# A nanobody against a DUF6514 family protein

A tryptophan, with its broad indole ring, is the most distinctive residue of this site on a DUF6514 family protein from Dysosmobacter. It lies on a strand, and the site also takes in another strand and a nearby helix. The binder is a 124-residue nanobody.

Target sequence: MEKSLAGIAWCKGNPVHYYLLTEELENELKLYGVSVSYLGETAQTRGLTLSYQGAMRLLDLLRRGTVTPVTACDVVMDWLLDQD

Starting nanobody: QVQLQESGGGLVQAGGSLRLSCATSTHLSRISHMAWFRQAPGKEREFVAVLQLSKGNTDYANSVKNRFTISRDNAKNTVYLQMNSLKPEDTAVYYCAADTGKSGFFFIPLLDNWGQGTQVTVSS

Co-folded model of the target and the binder:
């Protein structure tokens, strides 16, 4: 599994880091997830989507809202429920 | 679009210092973030430092914290990377990048303003 820095926001002057998680599947398909880190805390959700663009939109949503690990799971769940 | 020109790279002994410059073709007030990345041979490009120009917030990769400092000179439309206590592991081509988005948030996948790079080589 690979983890790449995708974005940075600042909450109370401290950086919040947003990562793309990439898992390689058989047949060269890739499965994408997200990770959020702030003040030594990390929340991650692996295996969210096969869509790179979907994962990027989710990362941008998390970043624009300055979502921290505490709230990240709720935001990811709301995003998943709106995928239609 | 914004044109970026890096300078200040070179060969330096381990423990030494260099200052990289990134001159921009536009006034810094039109740029939301300036960042430095680096790429060593055979490796992927990695984040080094970012400066949020509106509020002065900064962030650094863990490998360079307390050794590197990003700063700016508005009069010269230039951003700097002061690199101290250099190690052979810092050897790379260093790139500056500009985010001209109109938000205070830095999003790497949308970066499309890059310099051509300047080589830094740290000998042991």
């Amino acid at each position: 599994m690979e983890k790449s820095l995708a974005g940075i926001a600042w909450c109370k002057g401290n950086p919040v880091h947003y990562y793309l998680l990439t898992e390689e599947l058989e047949n060269e398909l890739k499965l994408y997830g997200v990770s959020v880190s702030y003040l030594g805390e990390t929340a991650q959700t692996r295996g969210l989507t096969l869509s790179y663009q979907g994962a990027m939109r989710l990362l941008d949503l998390l970043r624009r809202g300055t979502v921290t690990p505490v709230t990240a799971c709720d935001v990811v769940m709301d995003w998943l429920l709106d995928q239609d | 679009q914004v044109q970026l020109q890096e300078s200040g790279g070179g060969l330096v002994q381990a423990g030494g210092s260099l200052r990289l410059s990134c001159a921009t073709s536009t006034h810094l007030s039109r740029i939301s973030h300036m960042a430095w990345f680096r790429q060593a041979p055979g490796k992927e490009r990695e984040f080094v430092a970012v400066l949020q120009l509106s509020k002065g917030n900064t962030d650094y990769a863990n490998s360079v914290k307390n050794r590197f400092t990003i700063s700016r000179d508005n009069a010269k439309n230039t951003v700097y990377l002061q690199m101290n206590s250099l190690k052979p592991e810092d050897t790379a081509v260093y790139y500056c990048a500009a985010d001209t988005g109109k938000s205070g948030f830095f999003f790497i996948p949308l970066l499309d303003n890059w310099g051509q790079g300047t080589q830094v080589t740290v000998s042991s």

Residues are numbered sequentially along each chain, not by an antibody scheme. All structures and binding effects here are computed, and only experiments could confirm them. Every edit is in the binder, and each design is made from and compared with the reference, the best design so far.

## CDR3 and the target helix

Problem: What does Phe107Leu, in CDR3, do to the starting design?

Solution: The predicted effect is neutral. Phe107 rests against Leu59, Asp60 and Arg63 of the target helix, and leucine keeps Leu59 and Arg63. Binder Ser103 also gains contact with target Arg63, and binder Phe105 with target Ile8. The aromatic ring seems dispensable, but the reference stays.

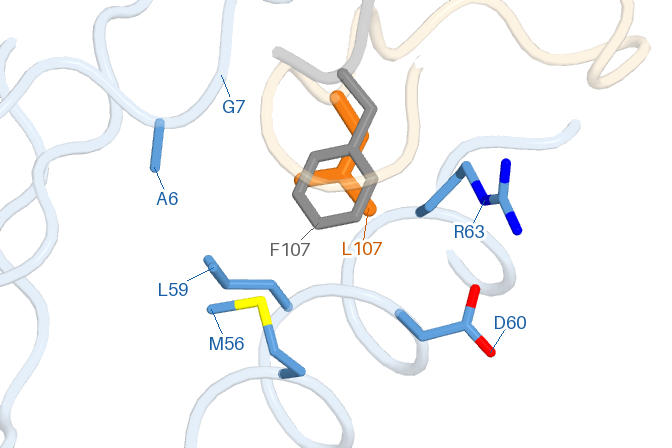
Phe107Leu, with the old side chain in gray, the new one in orange and target residues, including Leu59, Asp60 and Arg63, in blue. Only one of the repeated predictions is pictured each time, with dashes for its possible hydrogen bonds; only those that persist from model to model count as bonds in the text.

Problem: What follows from Thr58Ser in CDR2 together with Phe107Ala?

Solution: Predicted binding is about the same, and neither edit is kept. Binder position 58 hydrogen-bonds to target Trp10 through its backbone, which serine does equally. Ala107 touches only target Arg63, again suggesting that bulk here matters little.

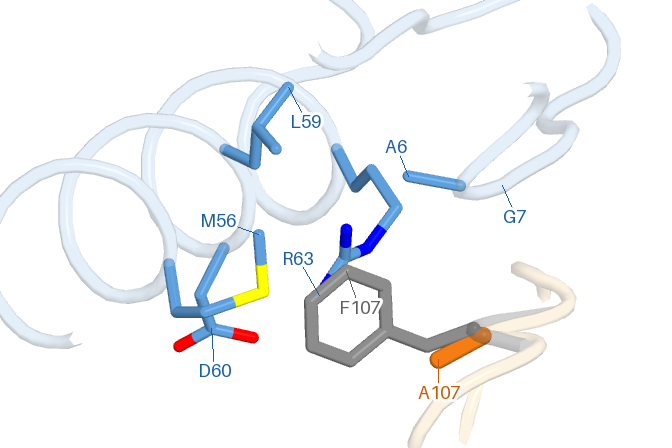
Phe107Ala beside target Met56, Leu59, Asp60 and Arg63.

## CDR2 and the target's strands

Problem: How does Asp59Lys in CDR2 fare alongside Phe106Leu in CDR3?

Solution: This is a far poorer predicted binder. In the reference, binder Asp59 lies against target Ile8, Pro15 and His17 and hydrogen-bonds to the histidine. Binder Phe106 touches target Ile8 and forms a backbone-to-backbone hydrogen bond with it. The variant cannot be placed reliably, and this design cannot separate the two edits.

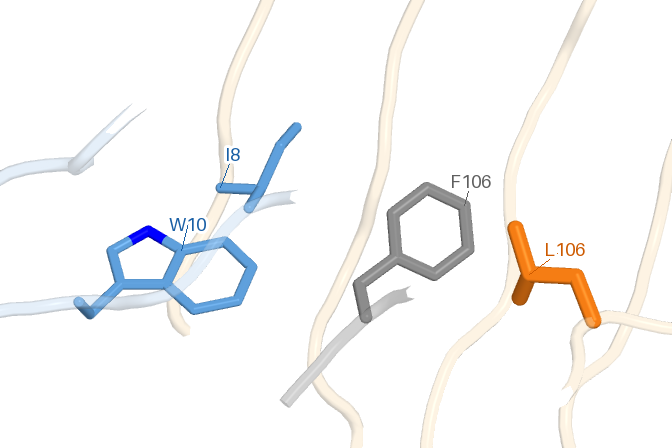
Phe106Leu, laid onto the earlier design's pose, near target Ile8 and Trp10.

Problem: What does Asp59Lys do alone?

Solution: The predicted effect is strongly negative, with no dependable binding arrangement, so this edit suffices for a large loss. A short, negative hydrogen-bond acceptor becomes a long, positive donor, which probably cannot partner target His17 in the same way.

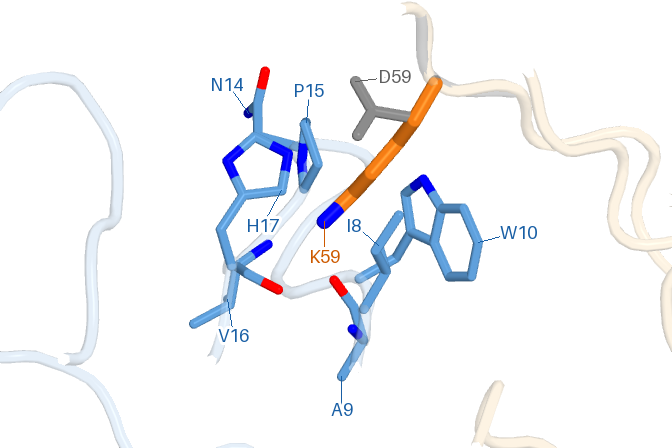
Asp59Lys, laid onto the earlier design's pose, among target Ile8, Trp10, Pro15 and His17.

Problem: What about the uncharged Asp59Gln?

Solution: The modelled interface deteriorates sharply, and the nanobody's placement is uncertain. Glutamine can hydrogen-bond, but it is longer than aspartate and neutral. Polarity alone is evidently not enough beside target His17; reach, charge or both may matter.

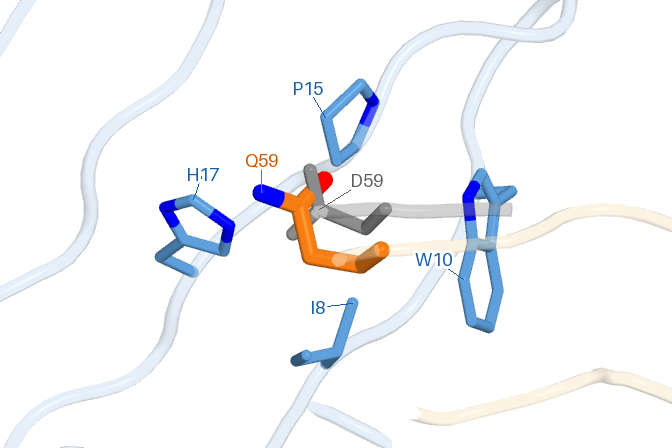
Asp59Gln with target Ile8, Trp10, Pro15 and His17.

Problem: What happens when Asp59Met accompanies Phe106Leu?

Solution: The result is a much poorer predicted binder, without a trustworthy pose. Methionine might suit the nonpolar target Ile8 and Pro15, but it is a poor substitute for a carboxylate at His17. The share due to Leu106 is unknown.

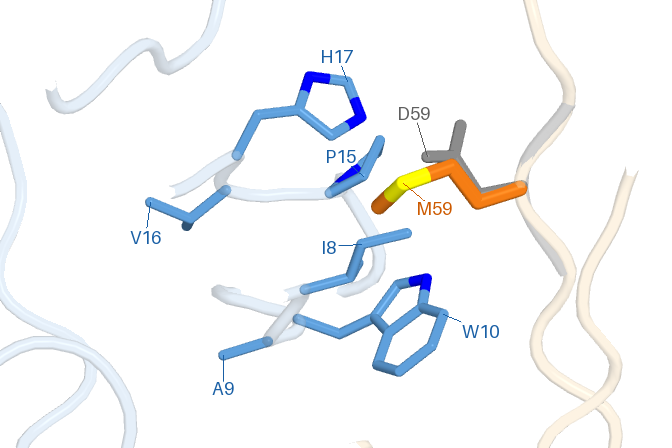
Asp59Met, laid onto the earlier design's pose, near target Ile8, Pro15 and His17.

Problem: How do the aromatic edits Asp59Phe and Phe105Trp, the latter in CDR3, fare together?

Solution: Their predicted effect is heavily negative, and no reliable complex emerges. Phe59 cannot form the side-chain hydrogen bond to target His17, while Trp105 enlarges a ring that rests against target Arg63. Losing the aspartate could explain the result, so little is learned about tryptophan.

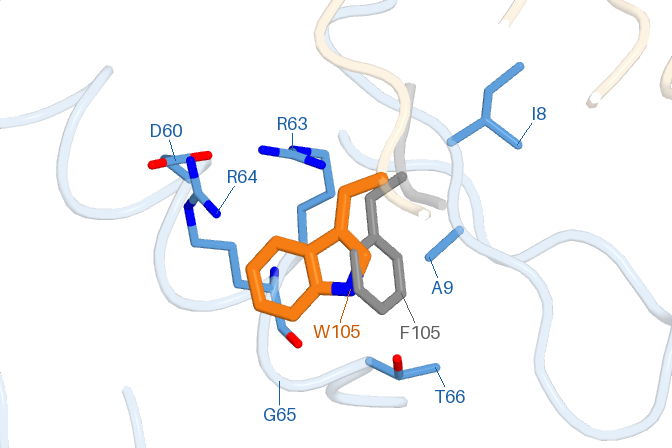
Phe105Trp, laid onto the earlier design's pose, near target Ala9, Arg63 and Arg64.

Problem: What comes of Asp59Tyr with Ile108Leu in CDR3?

Solution: The modelled interface deteriorates greatly, leaving the pose in doubt. Tyrosine holds its hydroxyl much farther out than aspartate holds its carboxylate. Binder Ile108 touches target Leu5 and Ala6 and bonds to the Ala6 backbone, but leucine's effect there cannot be separated out. The reference is still the starting design.

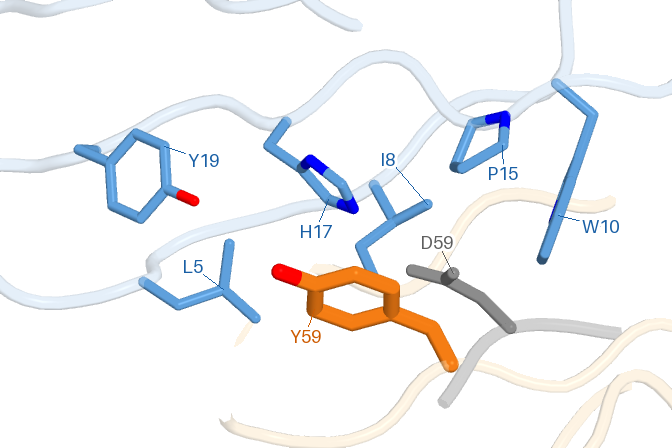
Asp59Tyr among target Ile8, Trp10, Pro15 and His17.

## CDR3 between strand and helix

Problem: What is the effect of the adjacent edits Gly104His and Phe105Tyr?

Solution: The pair gives a poorer predicted binder. Binder position 104 only grazes target Trp10, before and after. Tyr105 retains target Arg63 and adds Ala9 and Arg64, so the contacts do not explain the loss. Giving up glycine's flexibility or enlarging the ring could each be responsible.

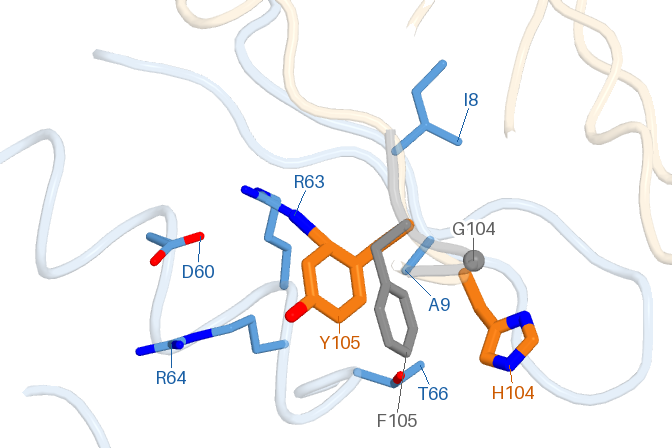
Phe105Tyr and Gly104His, with target Ile8, Ala9, Arg63 and Arg64.

Problem: How does Phe105Thr change things?

Solution: The modelled interface improves, and this design becomes the reference. Where phenylalanine simply leans on target Arg63, threonine touches both Ala9 and Arg63 and hydrogen-bonds to the arginine. Binder Phe106 also comes into contact with target Trp10. A compact side chain with a hydroxyl seems well suited to this spot between strand and helix.

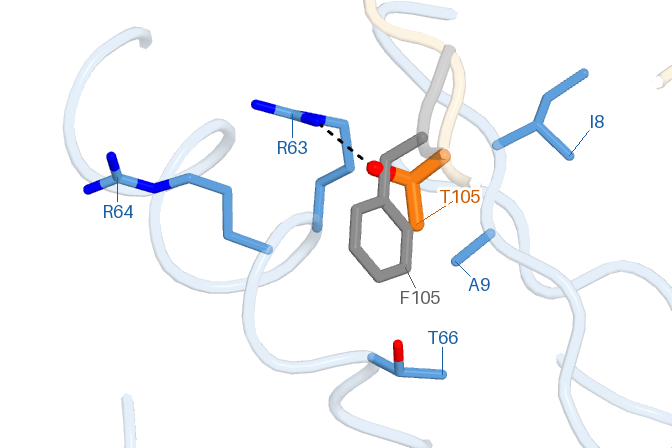
Phe105Thr near target Ile8, Ala9 and Arg63.

Problem: What do Ser103Glu and Ile108Phe do to this reference?

Solution: The predicted effect is negative. Binder Ser103 hardly reaches target Arg63, whereas glutamate forms salt bridges with Arg63 and Arg64. Phe108 keeps its contact and backbone bond with target Ala6 but loses Leu5.

Elsewhere, binder His33 gains a hydrogen bond to target Trp10, binder Asn57 reaches target Gly13, and binder Asp59 trades target Ile8 for Trp10, which binder Phe106 leaves. Neither edit can be blamed alone, but new salt bridges clearly do not guarantee a better prediction.

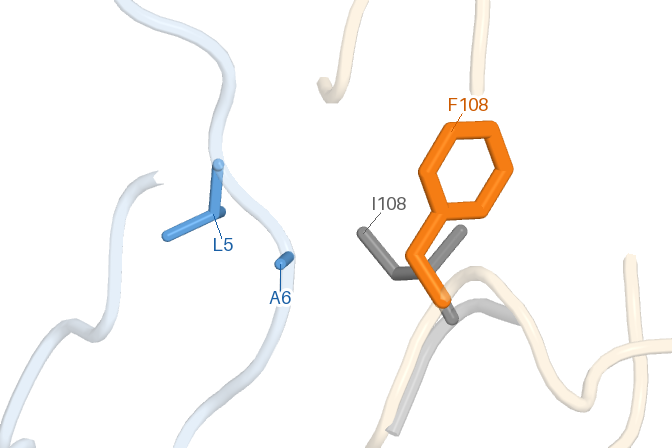
Ile108Phe beside target Leu5 and Ala6.

Problem: What does the similarly shaped side chain of Thr105Val do?

Solution: It makes a far poorer predicted binder. Valine, with a methyl in place of the hydroxyl, still touches target Arg63 but loses the hydrogen bond and the Ala9 contact. Binder Phe106 also parts from target Trp10. This suggests that threonine's advantage depends on its hydroxyl and is not just a matter of size.

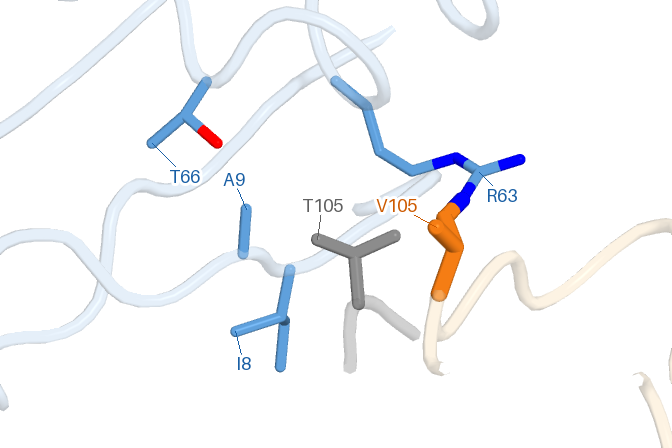
Thr105Val near target Ile8, Ala9 and Arg63.

## Around the tryptophan and along the helix

Problem: How does Asn57Asp in CDR2 fare?

Solution: The modelled interface deteriorates. Binder position 57 lies against target Trp10 either way, but binder Gln52 loses its contact with that residue. A negative charge may be unwelcome beside the largely nonpolar indole.

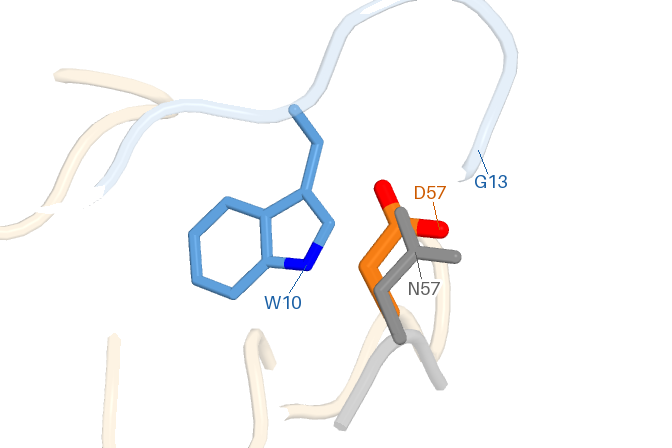
Asn57Asp with target Trp10 and Gly13.

Problem: What does Leu110Tyr in CDR3 bring?

Solution: Predicted binding barely changes, so the edit is not kept. Leu110 has no consistent contact with the target, whereas tyrosine touches and hydrogen-bonds to target Asp60. Binder Ser103 also gains a hydrogen bond to target Arg63. Such bonds may do little more than replace bonds to water.

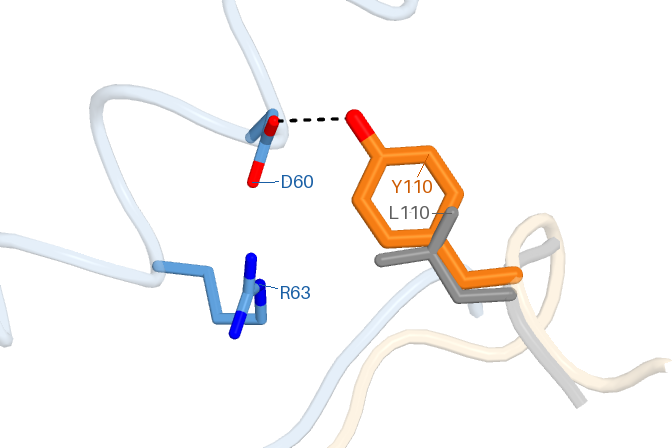
Leu110Tyr beside target Asp60 and Arg63.

Problem: What results from Gln52Ser in CDR2 with Thr105Phe?

Solution: The predicted effect is strongly negative. The shorter Ser52 no longer holds contact with target Trp10, and neither does binder Phe106. Phe105 touches target Ala9, Arg63 and Arg64 but lacks threonine's hydrogen bond. Undoing Phe105Thr probably accounts for some of the loss, and the share due to serine is unresolved.

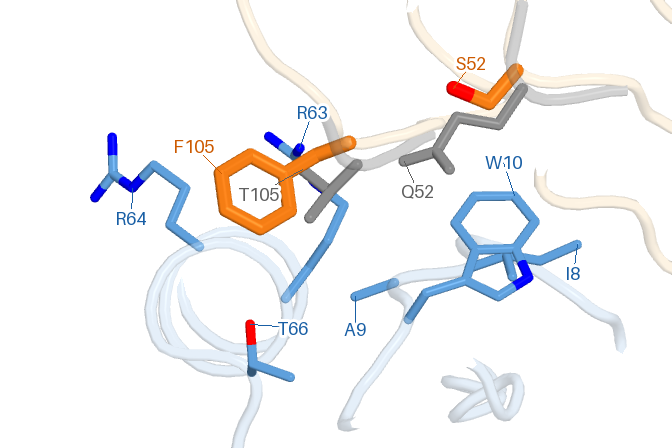
Thr105Phe and Gln52Ser, with target Ala9, Trp10, Arg63 and Arg64.

Problem: How does Asn57Thr combine with Phe107Pro?

Solution: This design is a much poorer predicted binder and has no convincing placement. In the reference, binder Asn57 touches target Trp10, and binder Phe107 meets target Ala6, Leu59, Asp60 and Arg63. Since leucine and alanine are tolerated at 107, proline may distort the backbone between binder residues 106 and 108, which both bond to the target strand. Thr57 could also contribute.

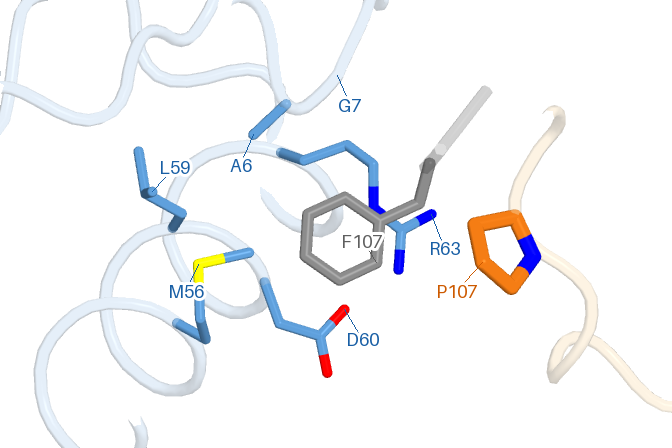
Phe107Pro, laid onto the earlier design's pose, near target Ala6, Leu59, Asp60 and Arg63.

Problem: What does Asn57Leu do?

Solution: The modelled interface is about as good as before, and the reference stays. Leucine keeps the contact with target Trp10 and adds Gly13. The asparagine amide thus seems unnecessary, consistent with aspartate's difficulty here being its charge.

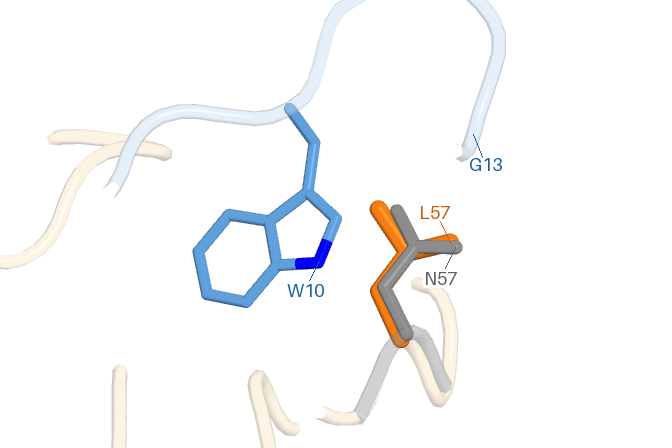
Asn57Leu with target Trp10 and Gly13.

Problem: What comes of Ser32Asp in CDR1 with Phe106Met?

Solution: The predicted effect is positive, and both edits enter the reference. Binder position 32 makes no lasting target contact as either residue. Met106 keeps the backbone bond to target Ile8 but gives up phenylalanine's packing against Ile8 and Trp10.

Meanwhile binder His33 gains a hydrogen bond to target Trp10, binder Asn57 reaches target Gly13, and binder Asp59 exchanges target Ile8 for Trp10. The same shifts accompany the unfavorable Ser103Glu and Ile108Phe pair, so they do not by themselves explain the gain, and neither edit can take sole credit.

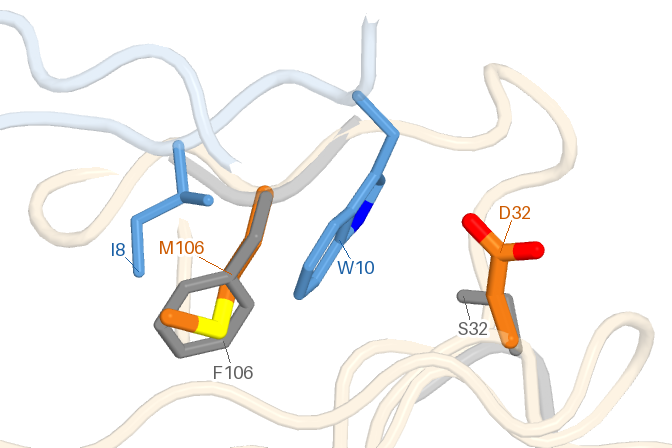
Phe106Met and Ser32Asp, with target Ile8 and Trp10.

## What this target wants from a binder

The best design overall carries Ser32Asp, Phe105Thr and Phe106Met. It is a far better predicted binder than the start, and its interface is modelled with confidence.

Final nanobody: QVQLQESGGGLVQAGGSLRLSCATSTHLSRIDHMAWFRQAPGKEREFVAVLQLSKGNTDYANSVKNRFTISRDNAKNTVYLQMNSLKPEDTAVYYCAADTGKSGTMFIPLLDNWGQGTQVTVSS

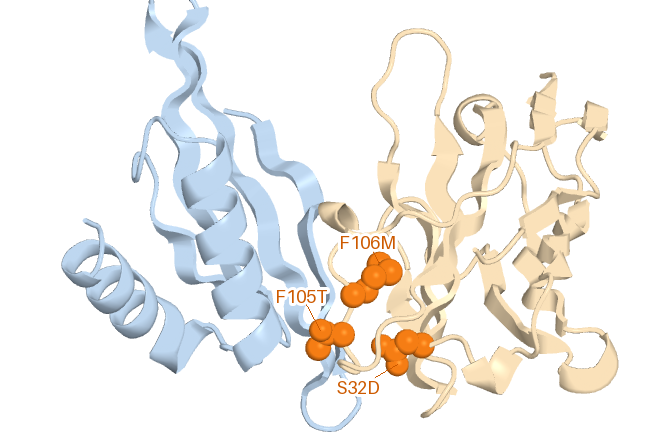
The whole final complex, with the target pale blue, the binder pale orange and side chains that differ from the start as orange spheres.

The predictions favor aspartate at binder position 59, hydrogen-bonded to target His17, and threonine at binder position 105, hydrogen-bonded to target Arg63. Every favorable model also retains the backbone bonds from binder positions 106 and 108 to target Ile8 and Ala6. Methionine at 106 is favored in combination with Asp32.

In the final model, binder His33, Val50, Gln52, Asn57 and Asp59 surround target Trp10, and a neutral side chain, asparagine or leucine, suits position 57. Binder Phe47 and Ile108 cover target Leu5, while binder Phe107 and Pro109 meet the helix. Position 107 tolerates smaller nonpolar residues.

The predictions argue against longer or nonpolar replacements for binder Asp59, against losing the hydroxyl at 105, and against aspartate at 57. Proline at 107 and phenylalanine at 108 are suspect, though each appears only alongside another edit. Added polar contacts to the helix from binder positions 103 and 110 come with no predicted gain in these designs.